Side-chain replacements in a minibinder against an FMN-binding domain-containing protein

A tyrosine at the very end of the target's chain marked the binding site, which also held a second tyrosine, several arginines and a nonpolar patch on the strands. The target was an FMN-binding domain-containing protein from Eubacteriales, and the binder was a helical minibinder of 92 residues. Every structure and binding effect described here was computed rather than measured.

Target sequence: MKKFISGLMVGVTLMTGIAYATGTQIEVSFRPLKYYVDGIEKAPPTDQAGFIYNGRTYVPLKFVSETLGKEVKWDGDTSSIHIGGKTVATETQINHLHNYEDGTYRGMFADRGDIQVSVEFKLENNIVTDISFRQLYHGGKDYRTEKEDEVMIGLRGQYEQLIHHLVGKDIRESLHHLYEPGNVVTEDVDAFTGATLRSGKVISAVRDALNRGVYKY

Starting binder sequence: MRNYPEELYQFVWRNALRVAKKAGMEDIIAVLNRKTEGQSARSFFEENIKALIALFMKHKQAAKKDGSVSPELLEEIEIALDQLLFIHGEPA

Folding the sequences together gives this model.
């Protein structure tokens, strides 16, 4: 087997069930995107198509940066991306962390015709002081209020473990822990991809909130 | 506005209308009913979302101030407003 499940190396996950332990999973929409840089059409390599996720367009960073005349370098030792020149990251990496305004944040994740996850959390000096779901909905079912379906009750439990992990921690660091949900969720009600999909939805809702800023409505 | 499938815009439109009718918000109902049979919900929101956000904010603030609606209905109003803010995608 040379490259049957090769791509991005979800690999031979059958052997370990590792998919839910090694990272988050997201579902994306591919569209025939066209890019115009200063009025001139440019295209990334055919194996690097951009895509849509949670209402935002994601494009290959290297393609965009190089089209704008900037180099992109990956530093594997620090998991950092350098665009257009040198950095002082080795001396001041902590100084690159964004400071989020204190206040209440609200964010959502939607897929197809459903707003599936809606969270509210409070930040104080980048620390999550509390977080809860305002909506937890999928396929016509509200996970927050389910009292009889044991599978849905278990799925809600995983969602609650994911967000509870953030409480009392700096969101700029703790959110990354959800990229490996196997270190956070203790109960597996879905043997293959469930926790990694749920983690991806929580991460996306939290990032939506952080990107939109303090809720002032 | 964000780039979502049409189905999401239809969901947000239906929920906004349901809440507006439940709460008796005639001005919001009138705006939502501007959507024509052949018009996509996305196209409708491109023209109307800022007005709807402003009206929902007005009604939410009035309801909070005078306590005229149940806590459950106030939450539905807030969720409908939050859904509009979400598809709009602009910062607060």
């Amino acid at each position: 087997m040379k490259k049957f499940i090769s791509g991005l190396m979800v690999g031979v996950t059958l052997m370990t069930g590792i998919a839910y332990a090694t990272g988050t999973q997201i579902e994306v929409s591919f569209r025939p995107l066209k890019y115009y840089v200063d009025g001139i059409e440019k295209a990334p390599p055919t194996d690097q198509a951009g895509f849509i996720y949670n209402g935002r367009t994601y494009v290959p960073l290297k393609f965009v940066s190089e089209t704008l005349g900037k180099e992109v370098k990956w530093d594997g030792d620090t998991s950092s991306i350098h665009i257009g020149g040198k950095t002082v990251a080795t001396e001041t990496q902590i100084n690159h962390l964004h400071n989020y305004e204190d206040g209440t944040y609200r964010g959502m994740f939607a897929d197809r015709g459903d707003i599936q996850v809606s969270v509210e959390f409070k930040l104080e000096n980048n620390i999550v002081t509390d977080i809860s779901f305002r909506q937890l909905y999928h396929g016509g079912k509200d996970y927050r209020t389910e009292k009889e379906d044991e599978v849905m009750i278990g799925l809600r439990g995983q969602y609650e473990q994911l967000i509870h992990h953030l409480v009392g921690k700096d969101i700029r660091e703790s959110l990354h822990h959800l990229y490996e949900p196997g270190n956070v969720v203790t109960e597996d009600v879905d043997a293959f991809t469930g926790a990694t999909l749920r983690s991806g939805k929580v991460i996306s809702a939290v990032r939506d909130a952080l990107n939109r800023g303090v809720y002032k409505y | 506005m964000r780039n979502y499938p049409e189905e999401l815009y239809q969901f947000v439109w239906r929920n906004a209308l349901r809440v507006a009718k439940k709460a008796g918000m005639e001005d919001i109902i009138a705006v939502l009913n501007r959507k024509t049979e052949g018009q996509s919900a996305r196209s409708f929101f491109e023209e109307n979302i800022k007005a709807l956000i402003a009206l929902f904010m007005k009604h939410k603030q009035a309801a909070k101030k005078d306590g005229s609606v149940s806590p459950e209905l106030l939450e539905e109003i807030e969720i409908a407003l939050d859904q509009l803010l979400f598809i709009h995608g602009e910062p607060a």

Each variant was made from the current lead, meaning the best design up to that point, and compared with it. The starting binder was the first lead.

The variant combining Y4T and A92E was predicted to bind about as well as the current lead. Both replacements lay in binder loops. Y4 had rested against target N54 and G55 and hydrogen-bonded to N54, whereas threonine only grazed target R31 and G55. A92 had shared a backbone hydrogen bond with target R212 and touched Y217, while glutamate found no lasting partner. The lost contacts apparently mattered little, and neither replacement was kept.

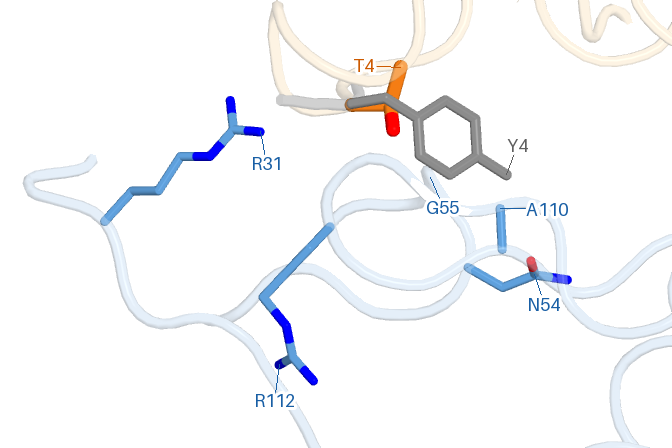
Y4T is shown near target R31, N54 and G55, with the old side chain gray, the new one orange and target residues blue. Dashes in these pictures mark polar contacts in a single prediction; the discussion ignores those that don't recur across predictions.

For D82H, the computed effect on binding was strongly negative. On binder helix 4, D82 had formed salt bridges with target R106 and R134 and had leaned on and hydrogen-bonded to Y215. The histidine variant could not be placed reliably on the target. Histidine is bulkier than aspartate and mostly neutral, so it probably made a poor partner for the positively charged arginines.

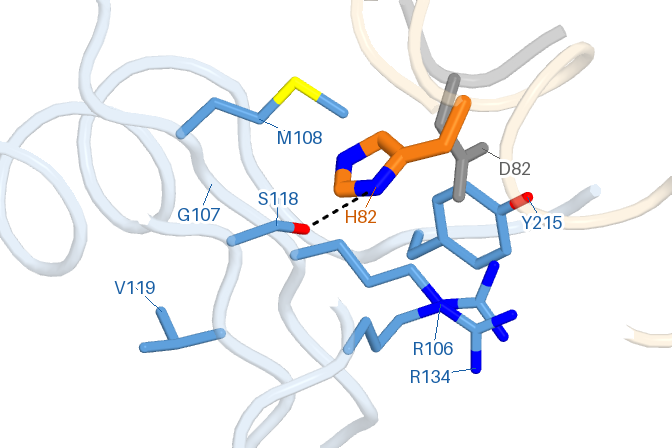
D82H is shown with target R106, M108, R134 and Y215.

Benchmarked against the current lead, L81Y ranked far lower for predicted binding. L81, also on helix 4, had only brushed target Y215 and Y217, yet tyrosine left the binder without a dependable binding geometry. Such light contacts did not explain the drop, although the larger ring may have crowded the interface or the binder's own helices.

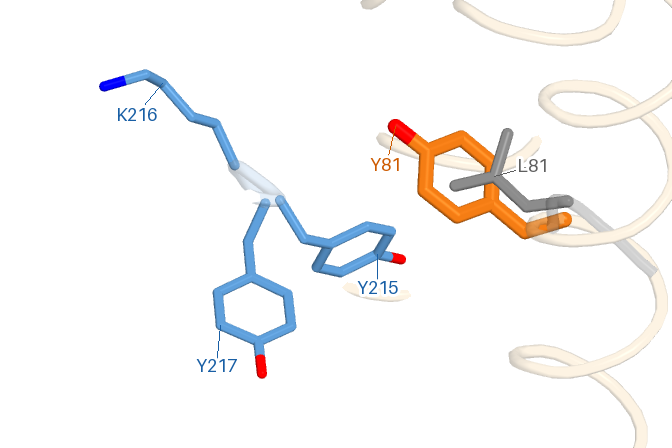
L81Y is shown beside target Y215, K216 and Y217.

The variant with R2P and A92I was expected to bind about equally, so the lead stayed unchanged. In the binder's opening loop, R2 had paired with target D208 while lying near the like charges of R56 and R212. Proline merely skimmed target G55, perhaps giving up attraction and repulsion in similar measure. I92 exchanged alanine's contacts for a faint touch on target T57. Elsewhere, binder Y4 lost a hydrogen bond to target N54, binder P5 met target R112, and binder L85 and F86 gained backbone hydrogen bonds to target R212.

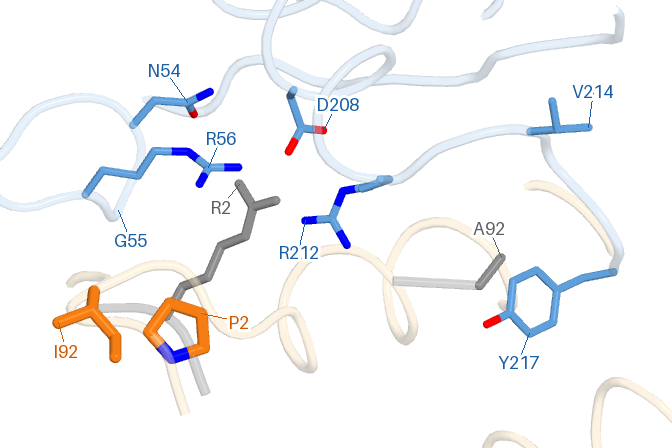
R2P and A92I are shown with target G55, R56, D208, R212 and Y217.

Computed against the current lead, E7W was negative for binding. On helix 1, E7 had made glancing contact with target R112 and G113, and tryptophan spread across A110, D111, G113 and D114. Binder E75 also gained a salt bridge to target R134, and binder D82 reached target M108, but binder Y4 lost its hydrogen bonds to target N54. The cause of the decline was unclear, but a broader contact surface did not guarantee a better design.

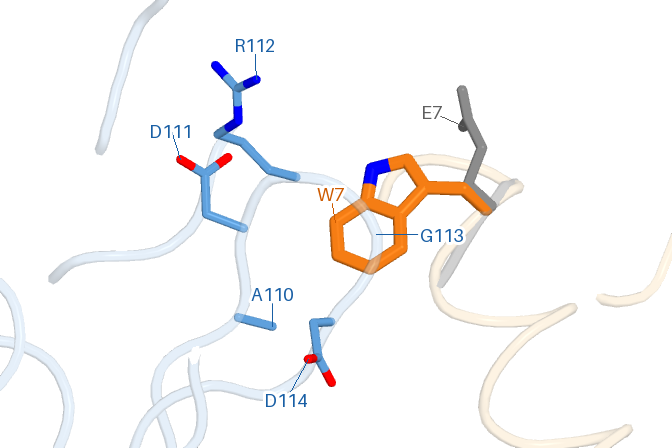
E7W is shown with target A110, D111, G113 and D114, with the old binder laid onto the new pose.

K60L ranked far below the current lead for predicted binding. From helix 3, K60 had donated a hydrogen bond to the backbone of target Y217, despite sitting near the positive R106. With leucine, no trustworthy complex emerged. A nonpolar side chain cannot supply that bond, which may have been worth more than relief from the repulsion.

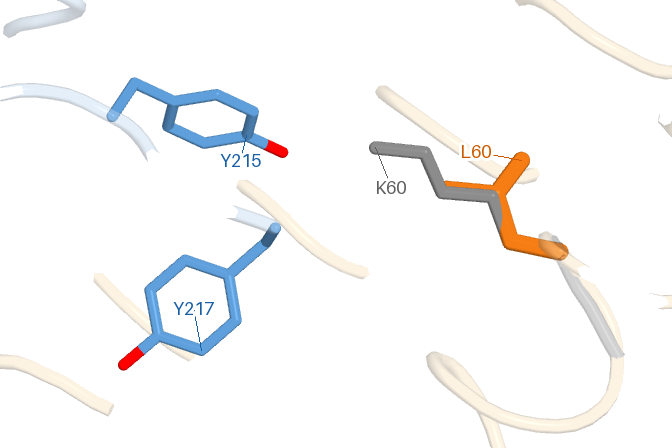
K60L is shown with target Y215 and Y217, with the variant laid onto the earlier design's pose.

The L8K variant was predicted to bind much worse. L8, on helix 1, had nestled against target A110, G113 and I115, and with lysine the binder's placement became uncertain. Those target residues offer no countercharge, so burying a lysine among them probably carried a heavy cost.

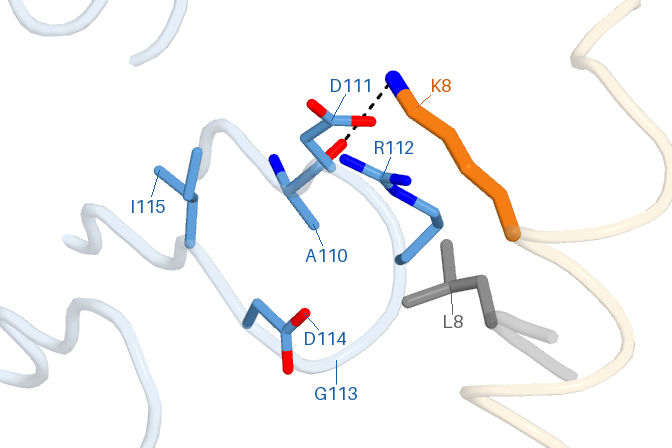
L8K is shown near target A110, G113 and I115.

Together, D82N and G89S had a strongly negative computed effect on binding. Binder D82 had engaged target R106, R134 and Y215, while G89, in the binder's closing loop, had scarcely reached target R212. The variant had no reliable docked arrangement. Asparagine keeps roughly the shape of aspartate without its charge, so the result agreed with D82H in suggesting a need for an acid, although the serine could also have contributed.

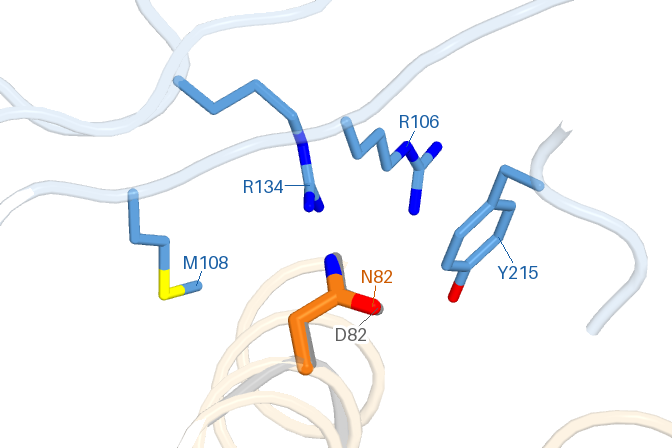
D82N is shown with target R106, R134 and Y215, with the variant laid onto the earlier design's pose.

Set against the current lead, A92G ranked about equally for predicted binding and was not retained. Glycine at the binder's tip lost the backbone hydrogen bond to target R212 and the contact with Y217, while binder E75 picked up a salt bridge to target R134. As with glutamate and isoleucine here, giving up alanine's contacts seemed to cost little.

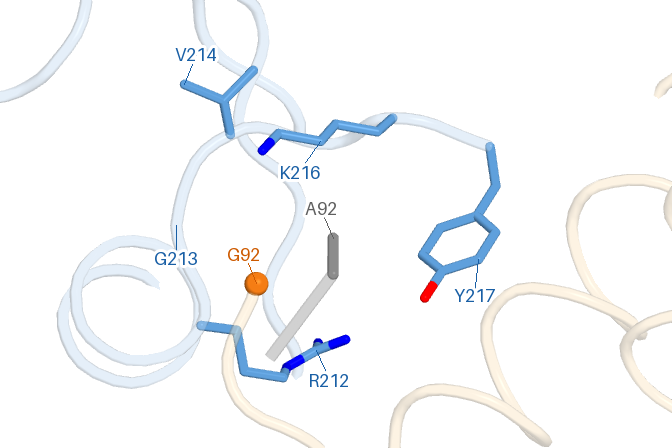
A92G is shown near target R212, K216 and Y217.

In the modelling, the F11L variant bound about as well as the current lead, which stayed in place. Phenylalanine on helix 1 had lightly touched target G113 and I115, and leucine was similarly loose against those residues and D114. Binder D82 also slipped from its packing against target Y215. Exchanging one loosely engaged nonpolar side chain for another apparently changed little.

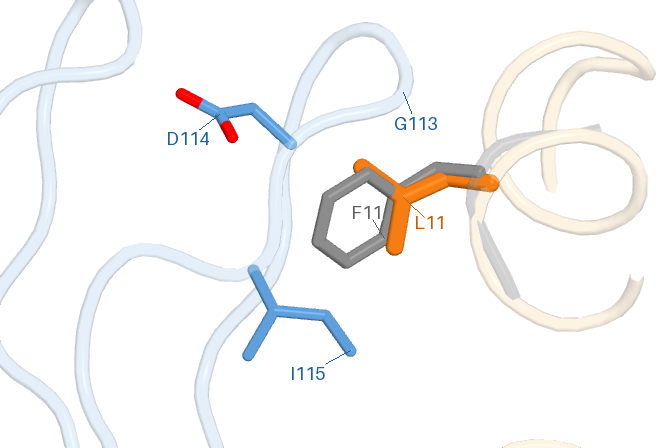
F11L is shown with target G113, D114 and I115.

For M57H, the computed outcome was positive for binding. Methionine on helix 3 had lain against target Y217, and histidine did likewise, with binder I53 now joining it. A compact aromatic ring may have fitted the tyrosine better than a flexible chain and let the neighboring helical turn approach. This variant became the current lead.

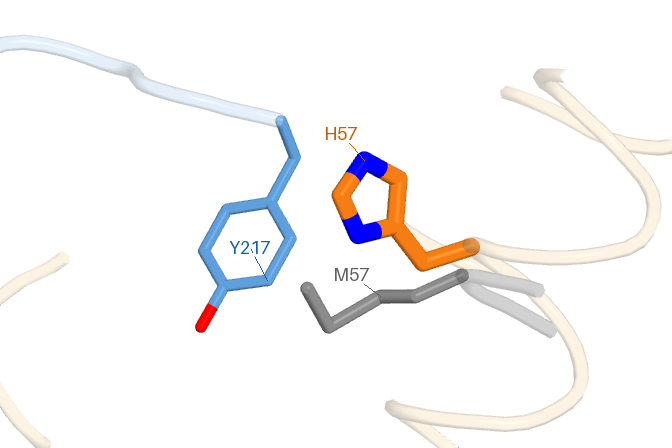
M57H is shown beside target Y217.

Benchmarked against that new lead, A92Q ranked higher for predicted binding. Glutamine preserved alanine's backbone hydrogen bond with target R212 and its contact with Y217. It added hydrogen bonds to target R212 and to the backbones of R106 and K216, and settled against R212 and Y215. Binder K60 also gained a hydrogen bond to target Y215. Glutamine's long, neutral side chain can both donate and accept hydrogen bonds, which plausibly set it apart from glutamate, isoleucine and glycine, although those were tried without M57H. A92Q was carried forward with M57H.

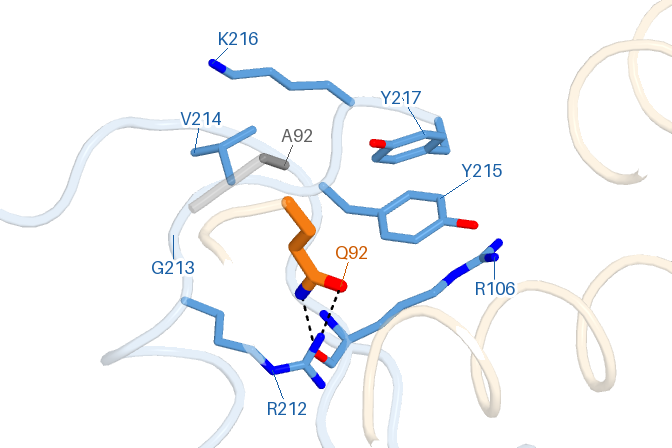
A92Q is shown with target R106, R212, Y215, K216 and Y217.

The G89W variant was predicted to bind about equally and was not adopted. Where the loop glycine had hardly met target R212, tryptophan lay against both N211 and R212. However, binder Q92 lost its hydrogen bonds to target R106 and R212, so the gain and loss may have cancelled.

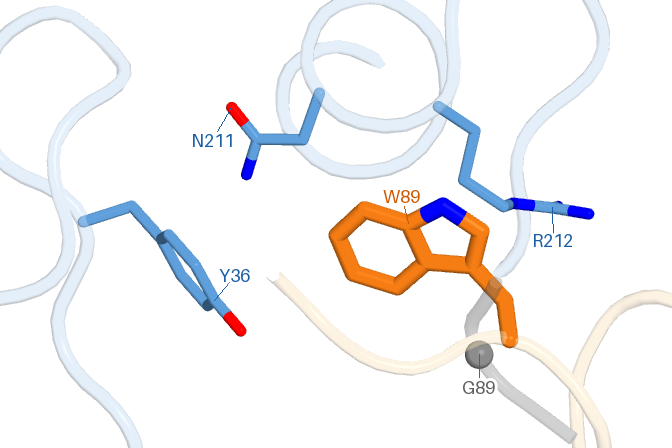
G89W is shown with target Y36, N211 and R212.

Computed on its own against the current lead, Y4T was flat for binding and was set aside. In this lead, binder Y4 had hydrogen-bonded to target N54 and G55 and rested on both, as well as on A110. Threonine held no stable contact, and binder E7 came away from target G113. The result again suggested that this well-connected loop tyrosine was dispensable.

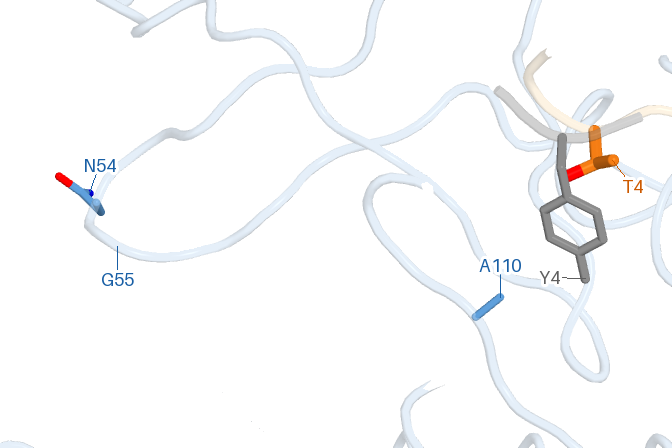
Y4T is shown near target N54, G55 and A110.

Compared with the current lead, E78R ranked far lower for predicted binding. E78 on helix 4 had formed salt bridges with target R106 and R134, and the arginine variant found no convincing position on the target. Reversing the charge most likely turned attraction into repulsion.

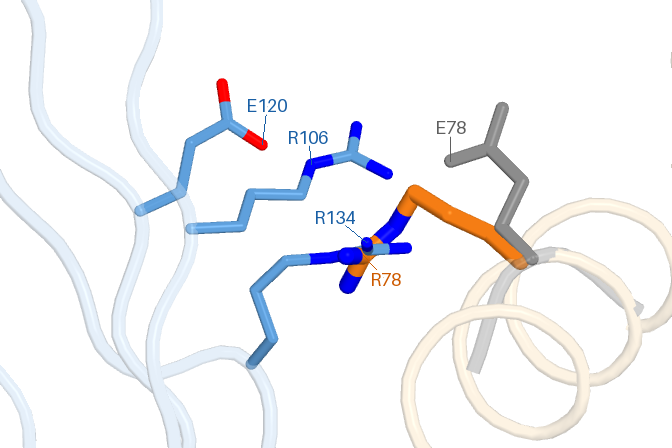
E78R is shown with target R106, E120 and R134, with the variant laid onto the earlier design's pose.

The G89Y variant was expected to bind much worse. Like glycine, tyrosine only grazed target R212. Binder Q92 lost hydrogen bonds to target R106 and R212, and binder E7 left target G113. In return, binder P5 met target R112, and binder L85 and F86 gained backbone hydrogen bonds to target R212. Tyrosine may have disturbed Q92 without the compensating packing that tryptophan supplied, though the contacts did not fully explain so large a gap.

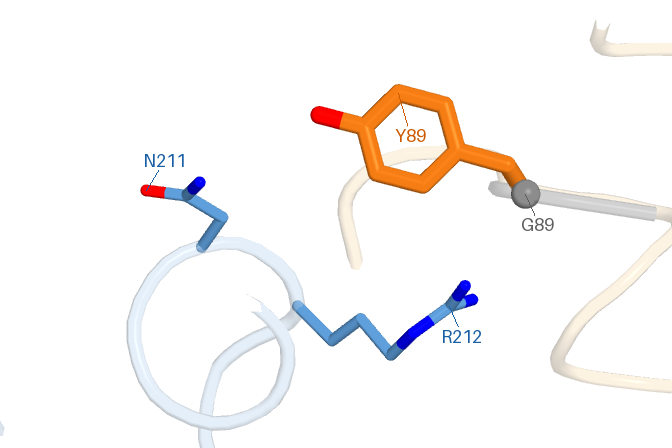
G89Y is shown beside target N211 and R212.

For F11M together with E78D, the computed outcome was positive for binding, and both were kept. On helix 1, methionine settled onto target I115, which phenylalanine had only brushed, while binder L8 withdrew from it. On helix 4, the shorter aspartate retained glutamate's salt bridges to target R106 and R134. Binder D82 gained contact with target M108 but lost its salt bridge to R106 and hydrogen bond to Y215. Flexible methionine may have fitted where phenylalanine and leucine did not, but neither replacement was tested alone, so the credit belonged to the pair.

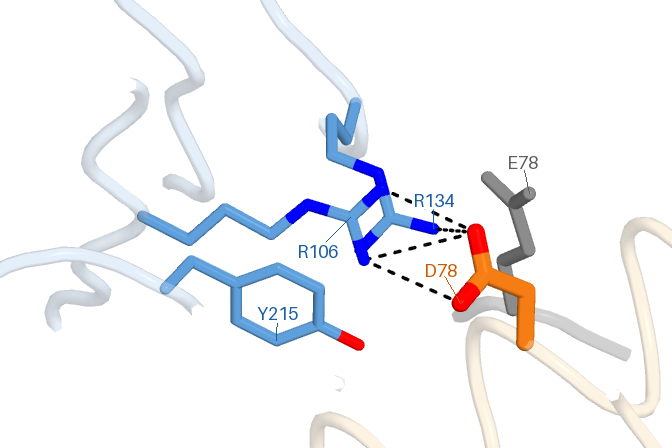
E78D is shown with target R106, R134 and Y215.

The best design overall carried F11M, M57H, E78D and A92Q. It ranked far above the starting binder for predicted binding, and its interface was modelled with confidence.

Final binder sequence: MRNYPEELYQMVWRNALRVAKKAGMEDIIAVLNRKTEGQSARSFFEENIKALIALFHKHKQAAKKDGSVSPELLEEIDIALDQLLFIHGEPQ

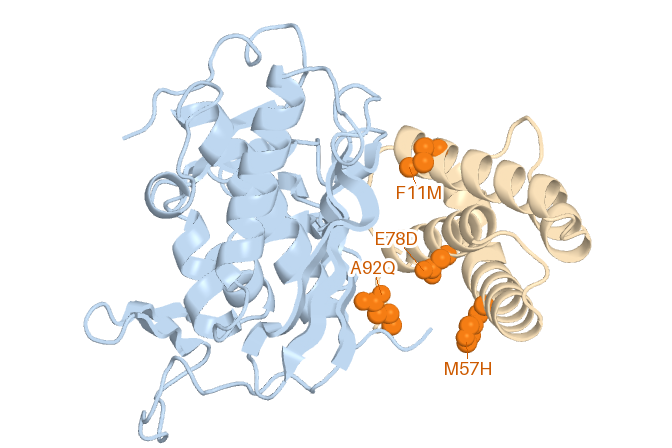
The final complex is shown with the target pale blue, the binder pale orange and the side chains that differ from the start as orange spheres.

Overall, the predictions favored acids at binder positions 78 and 82, facing the target's R106 and R134. For the target's nonpolar patch around M108, A110 and I115, they favored binder L8 and, in combination with D78, M11. Binder F86 also covered this patch but was never varied. Around target R212, Y215 and Y217, they favored a histidine ring at binder position 57, a hydrogen-bonding lysine at 60 and a glutamine amide at 92.

Binder positions 2 and 4 tolerated the replacements tried. The predictions argued against losing or reversing the acidic charges, and against lysine at 8, leucine at 60, tryptophan at 7 and tyrosine at 81 or 89.